Q: A leucine sits amid glutamates on one helix of the target, an MmcQ/YjbR family DNA-binding protein from Paracoccaceae. What does a nanobody need to bind there?

The target sequence is: MTRAEVNALCAAHPGAAVSEPFGEGHEVWKVGGKIFAIVGASTGAVSVKTEAIETAELLIEAGVATRAPYLHRSWVALPLHADPDELRHRIEASYRLIRASLPRRVQADLPPL

The starting nanobody is: QVKLEESGGGLVQAGGSLRLSCAASGRTSSIKITGWFRQTPGKERELVAAIISSSGSTHYADSVKGRFTISRDNAKSTVYLQMNSLKPEDTAVYYCAAYAFLRSGLYWGPGTQVTVSS

The predicted pose of the binder on its target:
Amino acid sequence: MTRAEVNALCAAHPGAAVSEPFGEGHEVWKVGGKIFAIVGASTGAVSVKTEAIETAELLIEAGVATRAPYLHRSWVALPLHADPDELRHRIEASYRLIRASLPRRVQADLPPL
Amino acid sequence: QVKLEESGGGLVQAGGSLRLSCAASGRTSSIKITGWFRQTPGKERELVAAIISSSGSTHYADSVKGRFTISRDNAKSTVYLQMNSLKPEDTAVYYCAAYAFLRSGLYWGPGTQVTVSS
């Protein structure tokens, strides 16, 4: 997928908001104030949360993902040239994990799933 | 659905060998990566070895390189871990895990105990 397509995919999630905290090269996608995806122009990758460290470790050791920098060990960076269905699935899974981690009052204020 | 079942664990003397098997059943064509993890009580699971279904490429933890070999038999939907030159620190429960297409998490087997006596 292109960077623009991945950003559009992130934007389609309910309550998703984007920022560029360094002014270029990264789109940081949040739901309820917490990051669920980071799209890196220079890296050609999207960073997403997996449900467990073991999932991230397996993906990284298999060479299908890389370590997501500055994030918890459960996060991975997927290349944008990966299978588009896998990218869509991993972004959705990350969004759902982060949304579910929000305080209940914050979740109630978000658009429905 | 994918089900995984490990076998081949047991008691072995240091310097000995064991071969673990991970038999997969169900939608086995959806499996992209199979890995072996191990865990001692009170510690995190440690990834030991992995094999990619599409390429057959293999990957190993530094602690087992040169001693352990991961392999597969596609006809039997089975992945093996050959463990040679075993050490007491290899004592653990060994778990087979599979990453499948469009699955959020891993499928896990129930585990098999490996005990290496000095």

A: That leucine is target L58, which meets binder I33, L47 and L106. On another helix, target E86, H89 and R90 meet the binder's CDR3 loop. Numbering is sequential along each chain, with no antibody scheme. All structures and binding effects here are computed, not measured.

Q: With the starting nanobody as the parent sequence, what does S104V in CDR3 do?

A: Predicted affinity rises. Serine's backbone hydrogen-bonds to target H89 and R90. Valine keeps the R90 bond and rests against target A93, a nonpolar contact that probably explains the gain. This variant becomes the parent sequence.

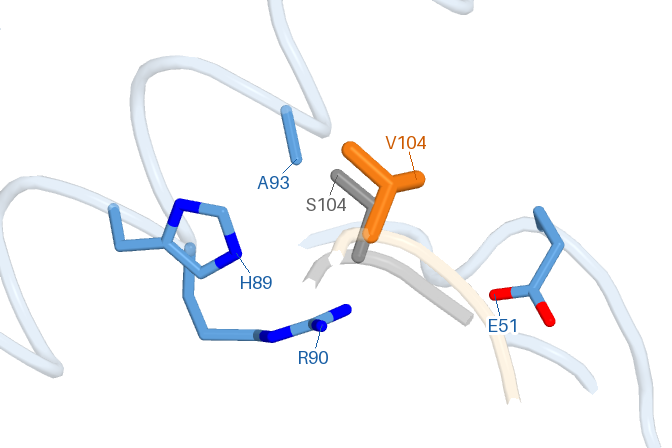
S104V is shown with the old side chain gray, the new one orange, and target E51, H89, R90 and A93 blue. These views use one predicted model apiece and draw its polar contacts as dashes; the text counts only contacts that most of the models share.

Q: What about I33P, in CDR1?

A: Predicted affinity falls sharply. Isoleucine lies against target L58 and A62, whereas the proline variant cannot be placed reliably. Proline may both shrink this hydrophobic contact and distort the backbone. I33 stays.

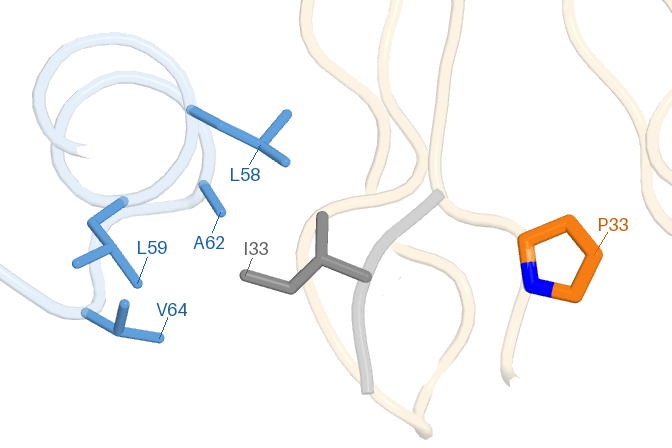
I33P is overlaid on the parent's pose, beside target L58, L59, A62 and V64.

Q: How does Y99V in CDR3 fare?

A: It is predicted to impair binding greatly. Tyrosine contacts target T55, L59, E86 and R90, hydrogen-bonding to the last two. Valine reaches only target L58 and L59, apparently breaking a bridge between the helices. Y99 stays.

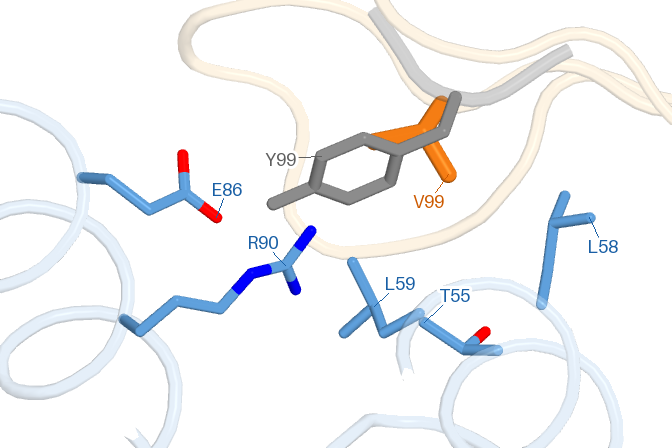
Y99V appears among target T55, L58, L59, E86 and R90.

Q: And L102P, in the same loop?

A: Predicted affinity is about the same. Leucine touches target H89 and bonds to it through the backbone, while proline only grazes it. Binder Y99 and R103 also lose contacts, but binder F101 now meets H89, perhaps compensating. The replacement is not kept.

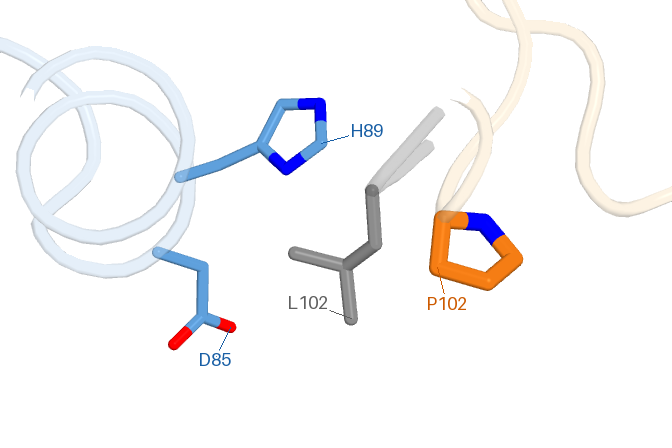
L102P is shown near target D85 and H89.

Q: What happens next door with R103H?

A: Predicted affinity hardly moves, so R103 stays. Both residues hydrogen-bond to target H89 and R90 through the backbone, which may make the side chain unimportant. Binder E44 comes near the like-charged target E57, without evident cost.

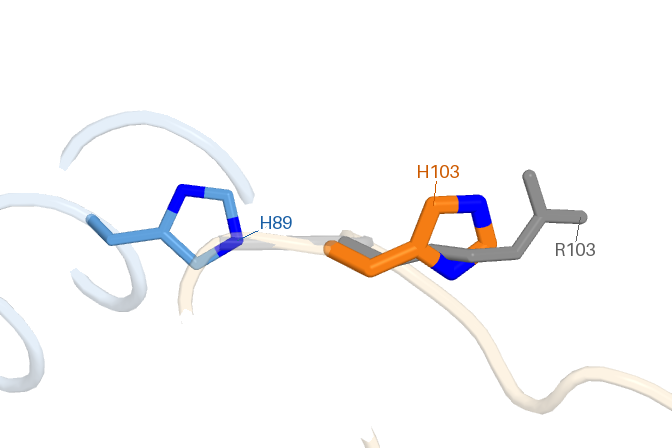
R103H appears beside target H89.

Q: What does G105Y do in CDR3?

A: It leaves predicted affinity essentially level. Glycine skims target E51 and T55, while tyrosine lies against E51, H89, R90 and A93. Losses elsewhere, including binder Y99's packing against target R90, may offset that added surface. G105 stays.

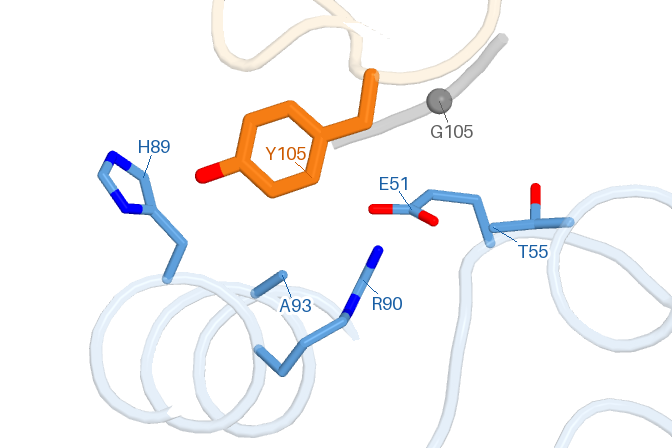
G105Y is shown with target E51, T55, H89, R90 and A93.

Q: Back in CDR1, how does I33F compare?

A: Predicted affinity is far lower, and the variant is dropped. Isoleucine's fit against target L58 and A62 gives way to an uncertain binding arrangement. Phenylalanine is also hydrophobic, so shape or size probably matters here.

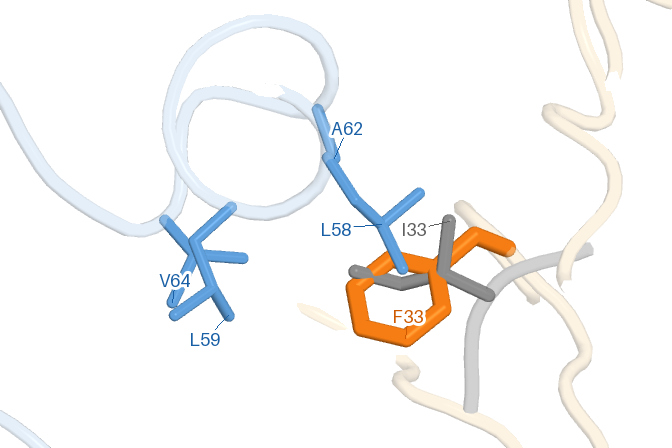
I33F appears beside target L58, L59, A62 and V64.

Q: And I33K?

A: This too is predicted to impair binding severely, with no dependable structure to inspect. Lysine would bring a charge to nonpolar target L58 and A62. Together, these replacements suggest a need for isoleucine's compact, branched hydrocarbon, which is retained.

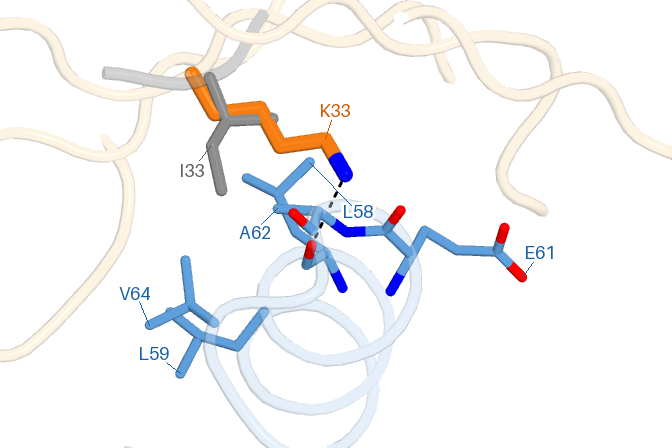
I33K is shown with target L58, L59, E61, A62 and V64.

Q: What about the neighbouring replacement, K32N?

A: Predicted affinity barely changes. Lysine's salt bridge to target E86 disappears, and asparagine finds no lasting partner. Either the bridge is worth little, or new contacts from binder L102 to target D85 and E86 make up for it. K32 stays.

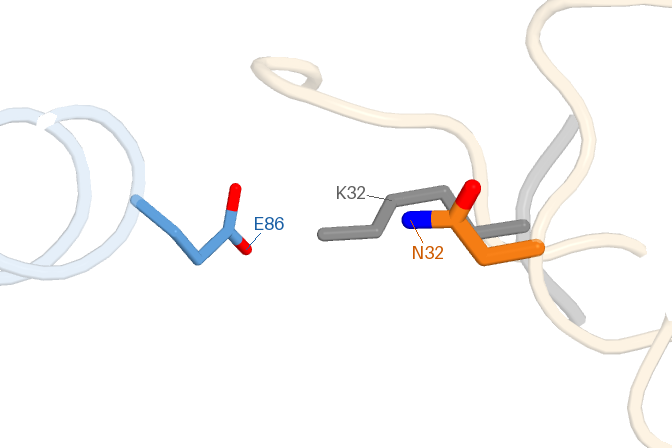
K32N appears near target E86.

Q: How does L106M in CDR3 turn out?

A: Predicted affinity falls, so L106 stays. Both side chains touch target E54, T55 and L58, so these contacts do not explain the drop. Methionine's greater flexibility may contribute, as may a lost backbone hydrogen bond from binder L102 to target H89.

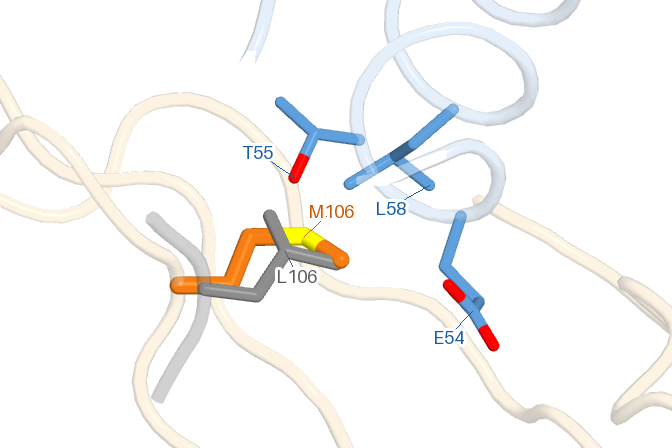
L106M is shown against target E54, T55 and L58.

Q: What is the effect of R103T?

A: Predicted affinity is similar, and the parent sequence stands. Threonine preserves the backbone bonds to target H89 and R90. Binder K32 loses its salt bridge and binder Y99 its contacts with R90, suggesting that neither interaction is essential.

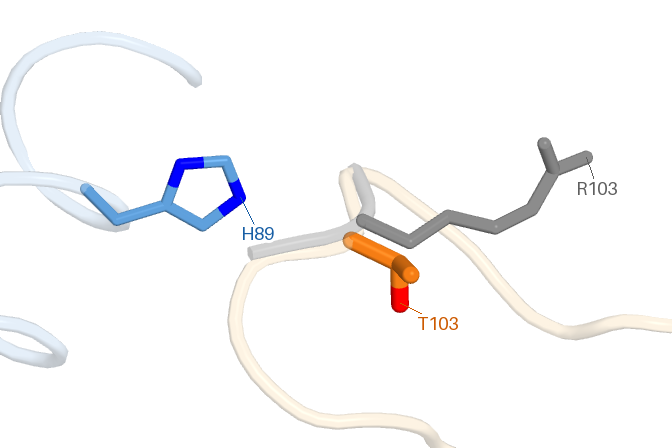
R103T appears next to target H89.

Q: And Y99R?

A: Predicted affinity is much lower. Tyrosine spans target L59, E86 and R90, but the arginine variant has no trustworthy placement. Although arginine could pair with E86, it lacks the aromatic ring and might repel R90. Y99 is retained.

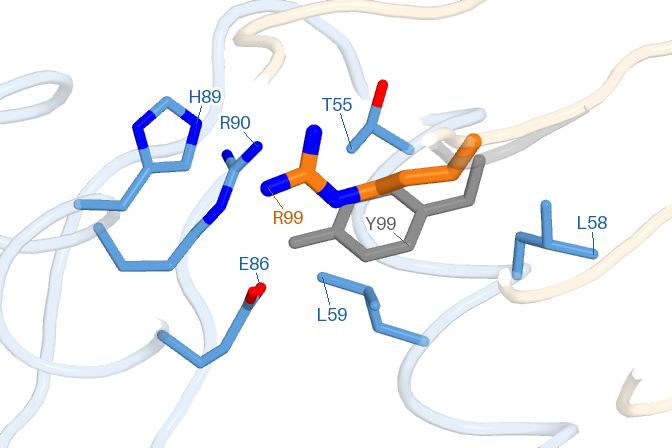
Y99R is overlaid on the parent's pose, among target T55, L58, L59, E86, H89 and R90.

Q: What does Y99H do?

A: It is predicted to impair binding, though less than valine or arginine. Histidine keeps the hydrogen bonds to target E86 and R90 but packs only against L59, and binder K32's salt bridge is lost. Tyrosine stays, seemingly supplying both polar bonds and the bulk to fill this space.

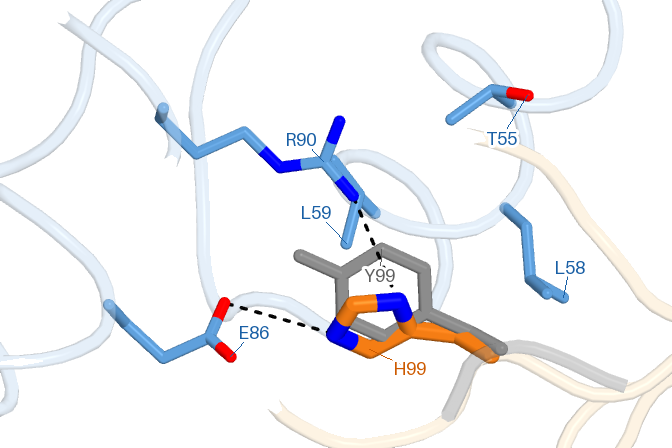
Y99H is shown with target T55, L58, L59, E86 and R90.

Q: How about A50L, in CDR2?

A: Predicted affinity is higher. Alanine scarcely reaches target L58, whereas leucine nestles against L58, E61 and A62, probably filling a gap. Binder H59 also shifts its hydrogen bond from the backbone of target E61 to its side chain, and leaves A62. A50L joins S104V in the parent sequence.

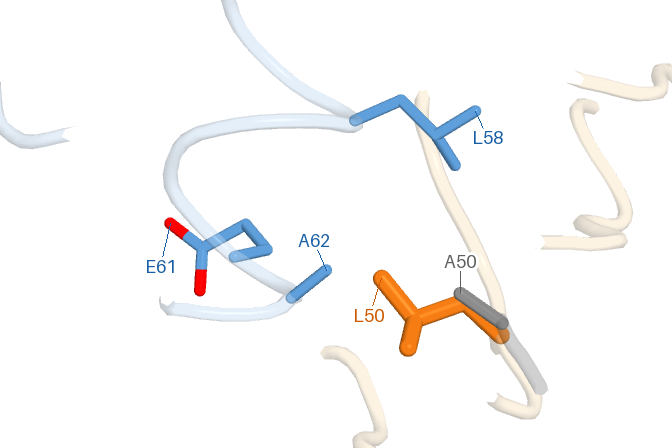
A50L appears beside target L58, E61 and A62.

Q: What does L106E do to this parent sequence?

A: Predicted affinity falls steeply, and the complex cannot be modelled with confidence. Leucine covers target E54, T55 and L58. Glutamate would plausibly sacrifice that nonpolar contact and repel target E51 and E54. L106 stays.

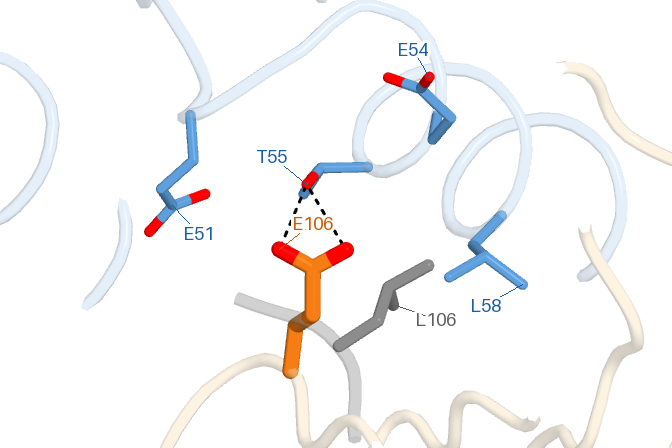
L106E is shown near target E51, E54, T55 and L58.

Q: And I33P, now with binder L50 present?

A: Again, predicted affinity is far lower, with no reliable placement. The added leucine evidently cannot make up for replacing the isoleucine against target L58 and A62, so I33 remains.

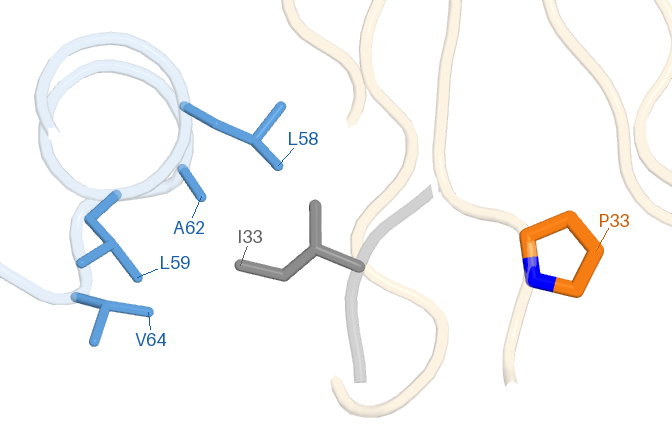
I33P is overlaid on the current parent's pose, beside target L58, L59, A62 and V64.

Q: What happens with F101Y in CDR3?

A: It is predicted to improve binding. Phenylalanine touches only target E86. Tyrosine lies along D85, E86 and H89 and hydrogen-bonds to both the backbone and side chain of E86, so its hydroxyl probably anchors the ring. Binder V104 also reaches target L97, while binder L102 releases H89. F101Y enters the parent sequence.

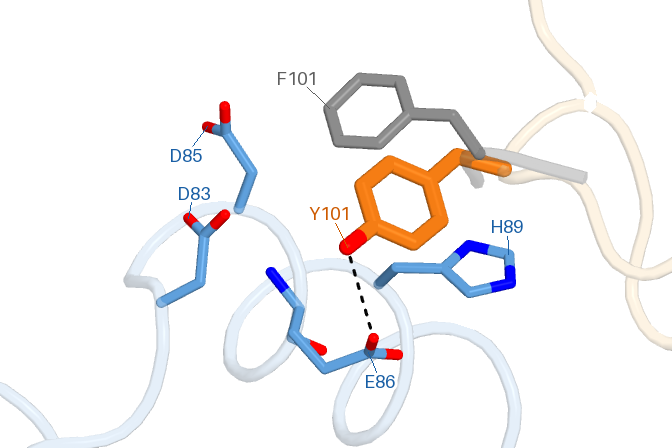
F101Y is shown with the earlier binder overlaid on the new pose, near target D83, D85, E86 and H89.

Q: How does R103Y compare?

A: Predicted affinity holds roughly steady. The backbone bond to target H89 survives, as it does with histidine and threonine, although binder L106 loses a backbone bond to target E51. R103 stays.

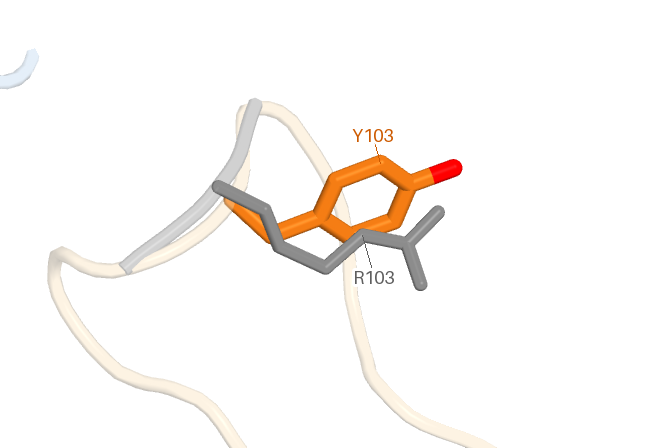
R103Y is shown with no target residue close enough to draw.

Q: And A100G, also in CDR3?

A: Predicted affinity is practically unchanged. Both residues merely brush target H89, so the methyl group seems to matter little. Binder Y99 gains a contact with target L58 without clear benefit, and A100 stays.

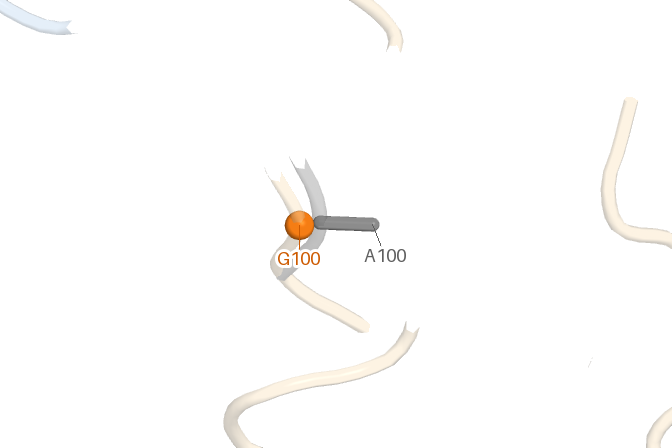
A100G appears without any target residue in drawing range.

Q: Which design comes out best overall?

A: The S104V/A50L/F101Y variant, with a confidently modelled interface and far higher predicted affinity than the starting nanobody.

Its sequence is: QVKLEESGGGLVQAGGSLRLSCAASGRTSSIKITGWFRQTPGKERELVALIISSSGSTHYADSVKGRFTISRDNAKSTVYLQMNSLKPEDTAVYYCAAYAYLRVGLYWGPGTQVTVSS

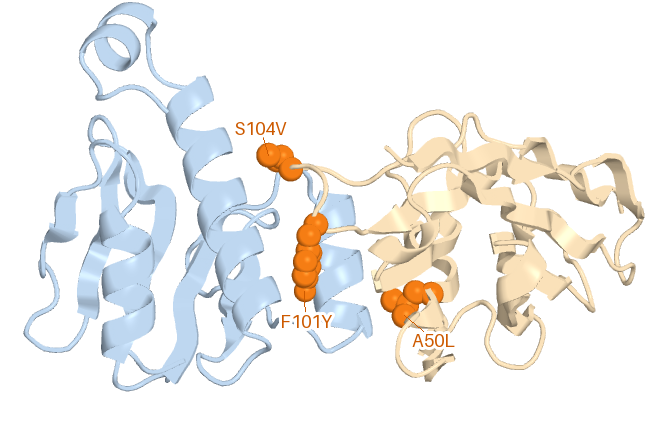
The whole complex shows the target pale blue, the binder pale orange, and the S104V/A50L/F101Y side chains as orange spheres.

Q: What does this target want from a binder?

A: The predictions favor branched hydrophobic side chains around target L58, namely binder I33, L50 and L106. Binder framework residues F37, R45, L47 and W108 line the same helix, and binder E44 pairs with target R73, though no variant tests them. Toward target E86, the predictions favor tyrosines at binder 99 and 101, combining ring contact with hydrogen bonds. A small nonpolar valine at binder 104 suits target A93 and L97.

Binder positions 32, 100, 102, 103 and 105 tolerate the replacements tried without predicted gain, so extra contact alone is not enough. The choices to avoid are proline, phenylalanine or lysine at binder 33, methionine or especially a negative charge at 106, and smaller or charged substitutes for tyrosine at 99.